Q: What surface of the target does the binder cover?

A: The target is the transcriptional repressor NrdR, and the site is a set of helices and adjoining loops where nonpolar side chains lie beside charged ones. Every structure here is a prediction, and each effect comes from a computed assessment of the interface, not a measurement.

Q: The target sequence is: MDCPFCSSQQSRVTDKRSSPGGIRRRRECLKCKRRYTTYEKISENGIFVLKKNGTKERFDRVKIETGVEKAFEKRPITKEQIEKMVKEIEEQLRRKGNKEVKSSIIGELVMRKIKKLDNVAYLRFASVYRDFQNIKDFKQELKDL

The starting design, an 81-residue minibinder, is: QNRFRRYRRILEEFPSLSEEQRMEALARFMPMFFRLLQFWRNGEEEDEEDVEEANELLDRAAELLIDVFREEKRRRRRAAQ

Backbone model:
């Protein structure tokens, strides 16, 4: 583990905190004495999301859950149903085995799952995800309802 | 508050329109629907009572829109037989 400031490999851990997602460690470089935080997690066949702008970020289940919860705001759908749906999406992505997945593919999976649960939430999510500008966009999306 | 009076009137009148009239009226319905979607997206910046009313109207509008396109789909399937 290289110090991000001076590249020394000599550090000590001053604090360690476990969480369901991994281990957070507070470190102090023994050479330059600067402090930094590192995060360690088990490599569970990491999935990266390829964004529209070409950047990559790690698949984050919580981000997806948050967006889905917004779509179901005031709808008669439980948090447990949302969590189950997001878990199923994650499992489908891992089963395909691809290390990188386009964000568009994740969005399509999310839309399919929402559609089965609640048409109003589906329309809300689809309007944002597809950036609908006119009735033609909605007409095409609504053909399968 | 009268902020959404026009939208409420549009939603109340829409079900009484004939099937052909509803398809023609969608051009007027959609700007209201998009405005309500913006309230749903950005509601943290608005008064909570207005956000609640806008969300109620959005739900009603979405259900009506879904019904219109389901009926249109049925009609097109019959015409294709």
């Amino acid at each position: 583990m290289d110090c991000p400031f001076c590249s020394s490999q000599q550090s000590r851990v001053t604090d360690k905190r476990s969480s369901p997602g991994g281990i957070r460690r507070r470190r102090e470089c023994l050479k330059c004495k600067r402090r930094y935080t590192t995060y360690e997690k088990i490599s569970e066949n990491g999935i990266f999301v390829l964004k529209k702008n070409g950047t990559k970020e790690r698949f984050d289940r919580v981000k997806i859950e948050t967006g889905v919860e917004k779509a179901f705001e005031k709808r008669p759908i439980t948090k447990e149903q949302i969590e189950k749906m997001v878990k199923e999406i994650e499992e489908q992505l891992r089963r395909k085995g691809n290390k990188e997945v386009k964000s568009s593919i994740i969005g399509e999976l999310v839309m399919r799952k929402i559609k089965k649960l609640d048409n109003v939430a589906y329309l809300r999510f689809a309007s944002v995800y597809r950036d609908f500008q006119n009735i033609k966009d909605f007409k095409q999306e609504l053909k399968d309802l | 508050q009268n902020r959404f009076r026009r939208y409420r009137r549009i939603l109340e009148e829409f079900p009484s329109l004939s099937e052909e009239q509803r398809m023609e009226a969608l051009a007027r319905f959609m700007p209201m629907f998009f405005r309500l979607l913006q309230f749903w997206r950005n509601g943290e910046e608005e008064d909570e009572e207005d956000v609640e009313e806008a969300n109620e109207l959005l739900d009603r509008a979405a259900e009506l829109l879904i019904d219109v396109f389901r009926e249109e789909k049925r009609r097109r399937r019959r015409a294709a037989q």

What does E63→R do in the binder's third helix?

A: The start has no reliable pose, so E63 has no assignable contacts. Computed binding holds level after the charge reversal, and the pose stays uncertain. The start remains the parent, the best design so far and the base for each swap.

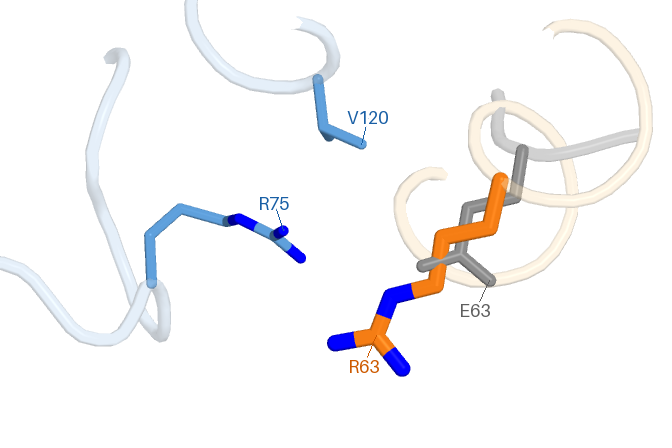
Binder swap E63→R near target R75 and V120, with the old side chain gray, the new one orange and target residues blue. Here and below, any dashes link polar atoms that lie close in one sampled model; a bond that most other predictions lack is treated as absent in the text.

Q: What about A62→I, next door, where the alanine has no known partner?

A: Computed binding is essentially unchanged. The larger, branched side chain does not settle the binder, and the parent stays.

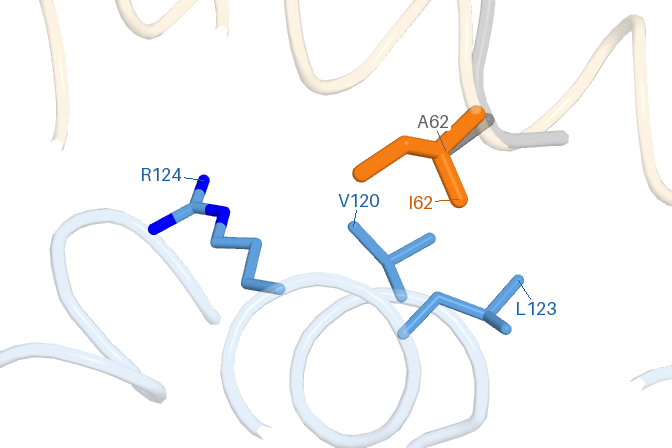
Binder swap A62→I with target V120, L123 and R124.

Q: And F33→L + K73→L, in the second and third helices, again without defined contacts?

A: They leave computed binding where it was. Trading a ring and a charge for leucines yields no dependable pose, and neither is kept.

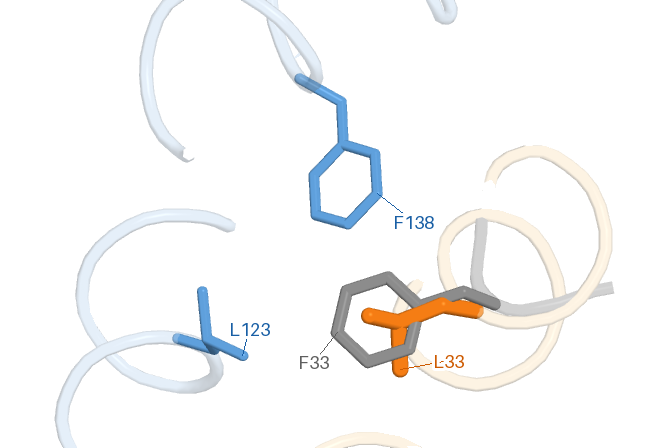
Binder swap F33→L with target L123 and F138, the old binder overlaid on the new pose.

Q: L26 in the second helix and R70 in the third also lack known partners. How does L26→V + R70→I fare?

A: Computed binding hardly moves. Both newcomers branch close to the backbone, which helices generally dislike, but no trustworthy interface emerges to judge them by. The parent stands.

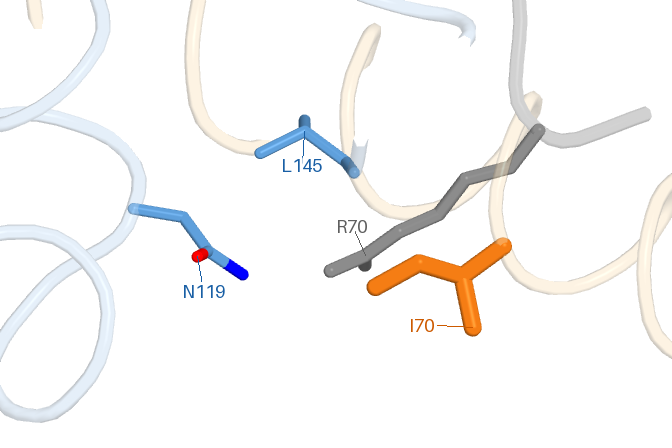
Binder swap R70→I with target N119 and L145.

Q: What if two of these unplaced residues turn aromatic, with L26→Y + E63→W?

A: Computed binding stays flat. Large rings offer more surface to bury, yet the placement remains unresolved, and the pair is dropped.

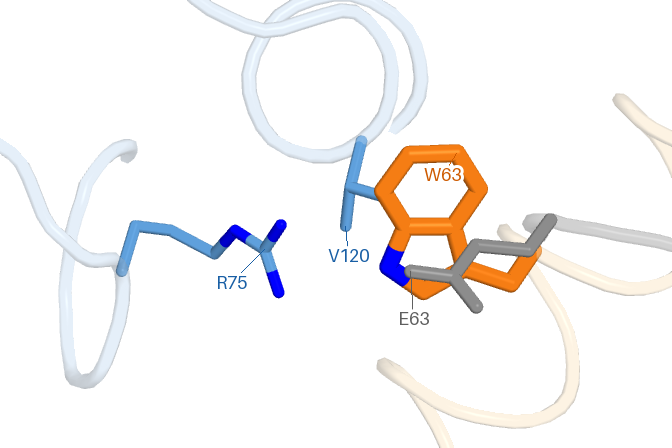
Binder swap E63→W with target R75 and V120.

Q: How about R41→L + F69→Y, at second- and third-helix positions with no established contacts?

A: Computed binding goes down, so the parent stays. One swap removes a charge and the other adds a hydroxyl, but with no reliable pose on either side, contacts cannot explain the drop.

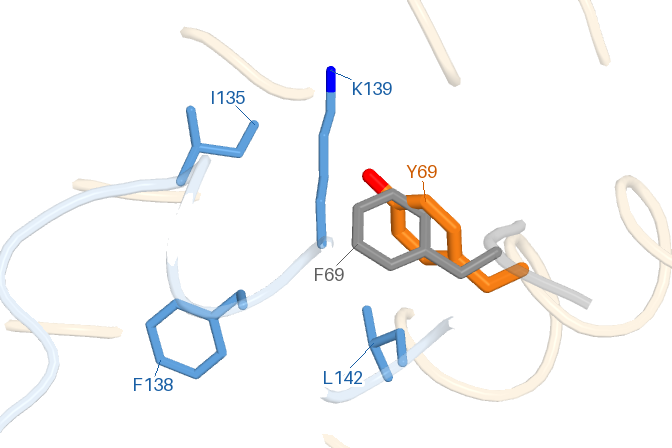
Binder swap F69→Y with target I135, F138, K139 and L142.

Q: W40, in the second helix, has no defined partner either. What does W40→Q do?

A: It makes little difference to computed binding and is not kept. The binder remains unplaced, so this says little about the ring's value in a docked design.

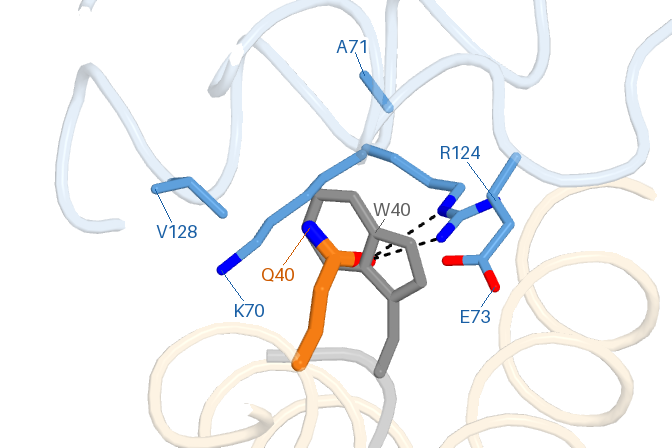
Binder swap W40→Q with target K70, A71, E73, R124 and V128.

Q: And F69→R + R70→K, third-helix neighbors whose contacts are unknown?

A: Computed binding is about the same. The extra positive charge brings no clear pose, and the start is still the parent.

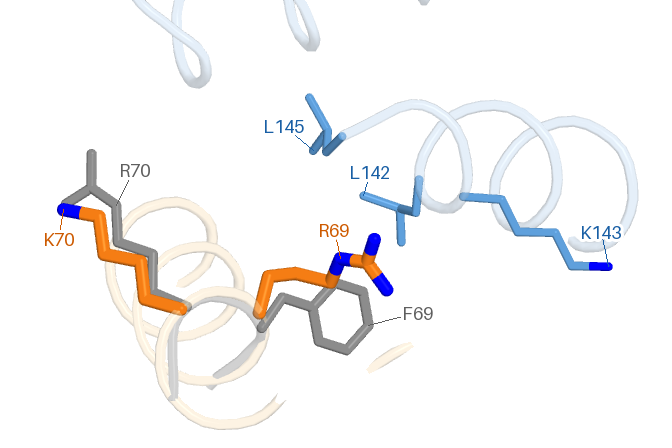
Binder swaps F69→R + R70→K with target L142, K143 and L145, the old binder overlaid on the new pose.

Q: What comes of M30→L + D59→N, in the second and third helices, where neither old residue has a known partner?

A: Computed binding goes up sharply, and this becomes the parent. The binder now has a defined pose, with L30 against target I135 and F138. N59 hydrogen-bonds to target R124 and the backbone of E73, and rests on V120 and R124. Unlike aspartate, asparagine can donate hydrogen bonds as well as accept them, which may suit a spot beside the acidic E73. The swaps arrive together, so neither earns the credit alone.

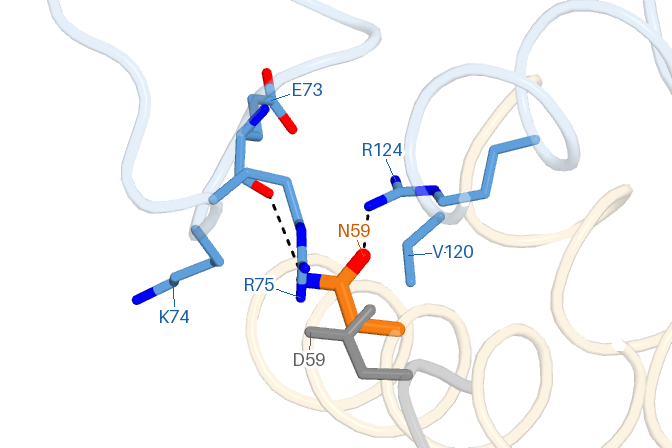
Binder swap D59→N with target E73, K74, R75, V120 and R124.

Q: Binder R41 lies against target V128, and N59 links E73 and R124. What happens with R41→K + N59→A?

A: Computed binding goes down steeply, and the parent is retained. K41 keeps V128, adding a salt bridge to target D131 and a hydrogen bond to the S127 backbone. A59 only grazes R75, V120 and R124, and binder W40 loses its hydrogen bond to E73. The missing amide is the likelier cause, though it is not isolated.

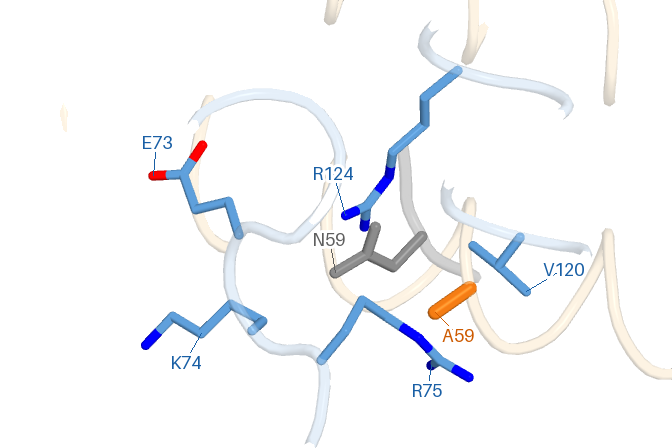
Binder swap N59→A with target E73, K74, R75, V120 and R124.

Q: What about N59→Y + K73→D? Besides N59's bonds, this involves binder K73, which hydrogen-bonds to the backbone of target K143.

A: Down goes computed binding, by a wide margin, and the design is discarded. The pose becomes uncertain again. Tyrosine may be too bulky for the amide's place, and aspartate cannot donate lysine's hydrogen bond, so either could be responsible.

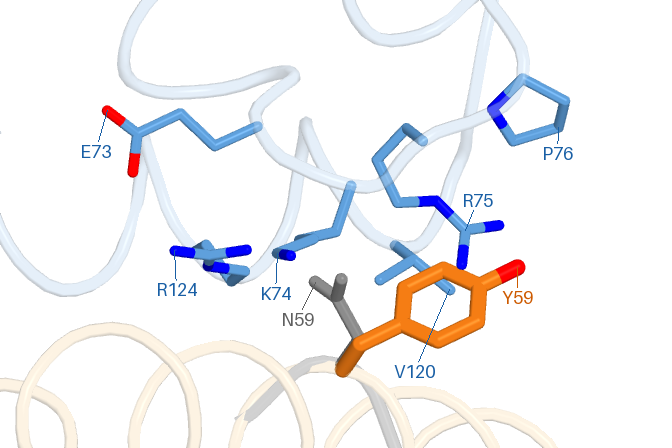
Binder swap N59→Y with target E73, K74, R75, P76, V120 and R124, the variant overlaid on the parent's pose.

Q: Binder A62 sits against target V120. How does A62→L fare?

A: This swap sends computed binding up strongly and is carried into a new parent. L62 reaches L123 and R124 as well as V120, probably filling nonpolar space that alanine leaves open. The second helix adjusts too: F34 gains target I135 and L37 gains F138, while a few other contacts lapse. Isoleucine here made no difference earlier, but that binder had no settled pose, so the comparison cannot show a preference in shape.

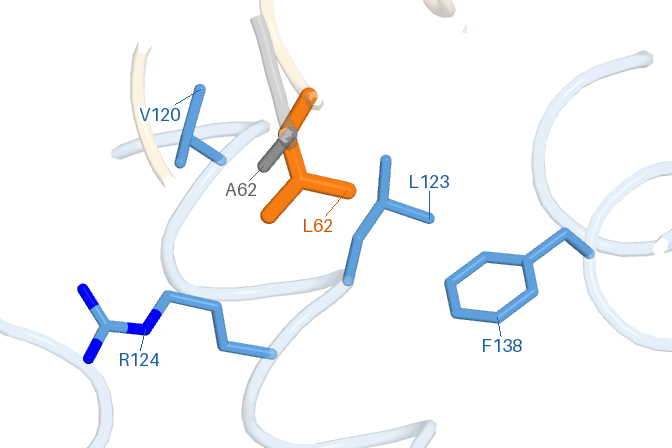
Binder swap A62→L with target V120, L123, R124 and F138.

Q: Binder N55, in the third helix, hydrogen-bonds to target E73 and R124, and K73 still holds the K143 backbone. What does N55→Y + K73→R do?

A: Computed binding goes down a long way, so the parent stays. Y55 leans on E73 and R124 without hydrogen-bonding to them, while R73 bonds to the backbones of K143 and L145. The lost polar links look the more probable cause.

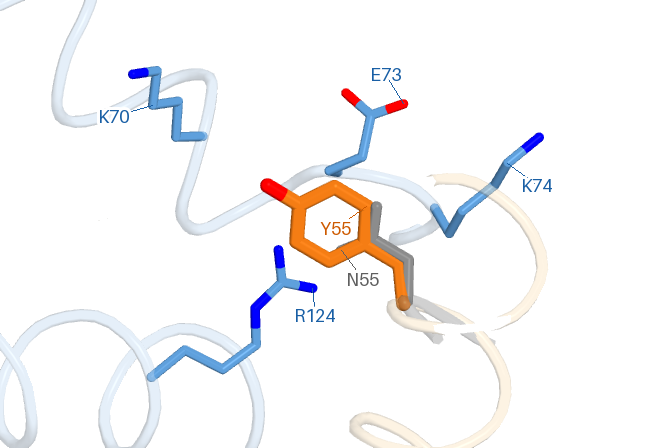
Binder swap N55→Y with target K70, E73, K74 and R124.

Q: And N55→Y alone, replacing that same link to E73 and R124?

A: Again computed binding goes down heavily, so the tyrosine is enough to do it and is rejected. It touches both residues but bonds to neither, and binder W40 also loses its bond to E73. This charged pair appears to need a compact polar partner.

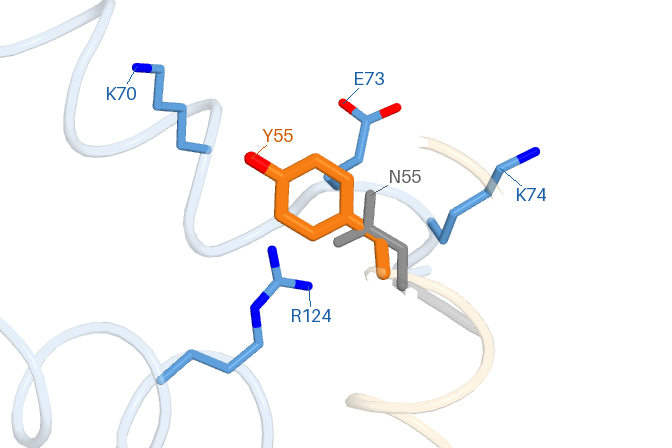
Binder swap N55→Y, made alone, with target K70, E73, K74 and R124.

Q: In the third helix, E63 forms a salt bridge with target R75, and L65 just brushes I135 and L142. What about E63→N + L65→R?

A: The pair takes computed binding far down and is not kept. The pose shifts, with N63 bonding to target N119, and R65 lying on L142 and bonding to its backbone. The R75 bridge disappears, as do the links from binder E52 to K74 and N55 to E73. Removing the acid or putting a charge beside nonpolar residues could each disturb the fit.

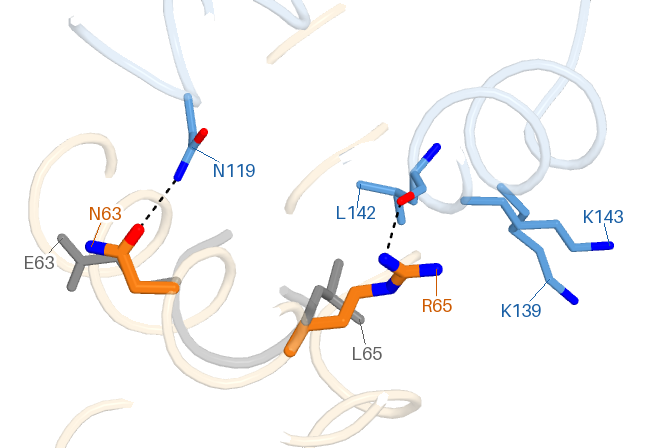
Binder swaps E63→N + L65→R with target N119, K139, L142 and K143, the old binder overlaid on the new pose.

Q: Binder Q38, in the second helix, has no consistent contact, while K73 bonds to the K143 backbone. How does Q38→M + K73→R fare?

A: Computed binding holds roughly steady, and the parent stands. M38 skims target S127 and F132, and R73 adds a bond to the L145 backbone, while W40 loses its bond to E73. Small gains and losses may cancel.

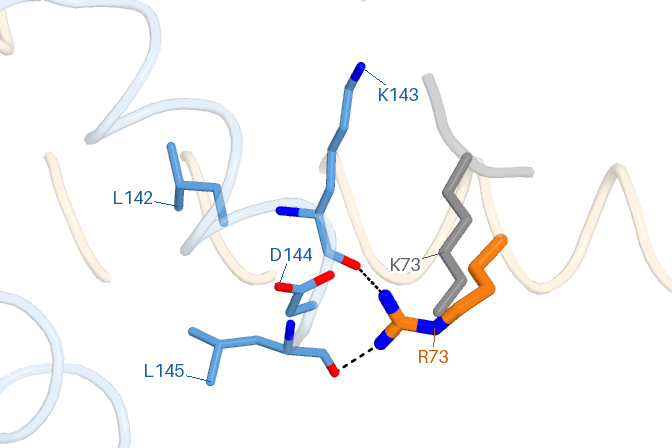
Binder swap K73→R with target L142, K143, D144 and L145.

Q: Which design is best overall?

A: The one carrying M30→L + D59→N + A62→L, with a confidently predicted interface and computed binding far above the start.

Its sequence is: QNRFRRYRRILEEFPSLSEEQRMEALARFLPMFFRLLQFWRNGEEEDEEDVEEANELLNRALELLIDVFREEKRRRRRAAQ

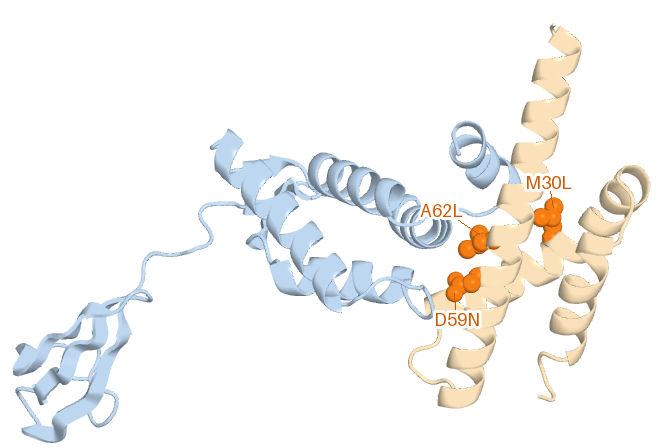
The final complex, with the target pale blue, the binder pale orange and side chains that differ from the start as orange spheres.

Q: What does this target want from a binder?

A: The predictions favor nonpolar packing beside well-matched polar contacts. Binder position 62 prefers leucine to alanine against target V120, L123 and R124, with L58 and I66 alongside. L30, F33, F34 and L37 cover the target's I135 and F138 patch, and F69 meets K139 and L142, although their individual contributions are not isolated.

Around target E73 and R124, the predictions favor small amides that donate and accept hydrogen bonds, as binder N55 and N59 do, with W40 also bonding to E73. Binder acids E52 and E63 pair with target K74 and R75, and binder R41 with D131. Lysine or arginine at binder position 73 can reach the K143 backbone.

The clearest thing to avoid is tyrosine at 55. Alanine or tyrosine at 59, and losing the acid at 63 while charging 65, also look unfavorable, though that evidence comes from paired swaps.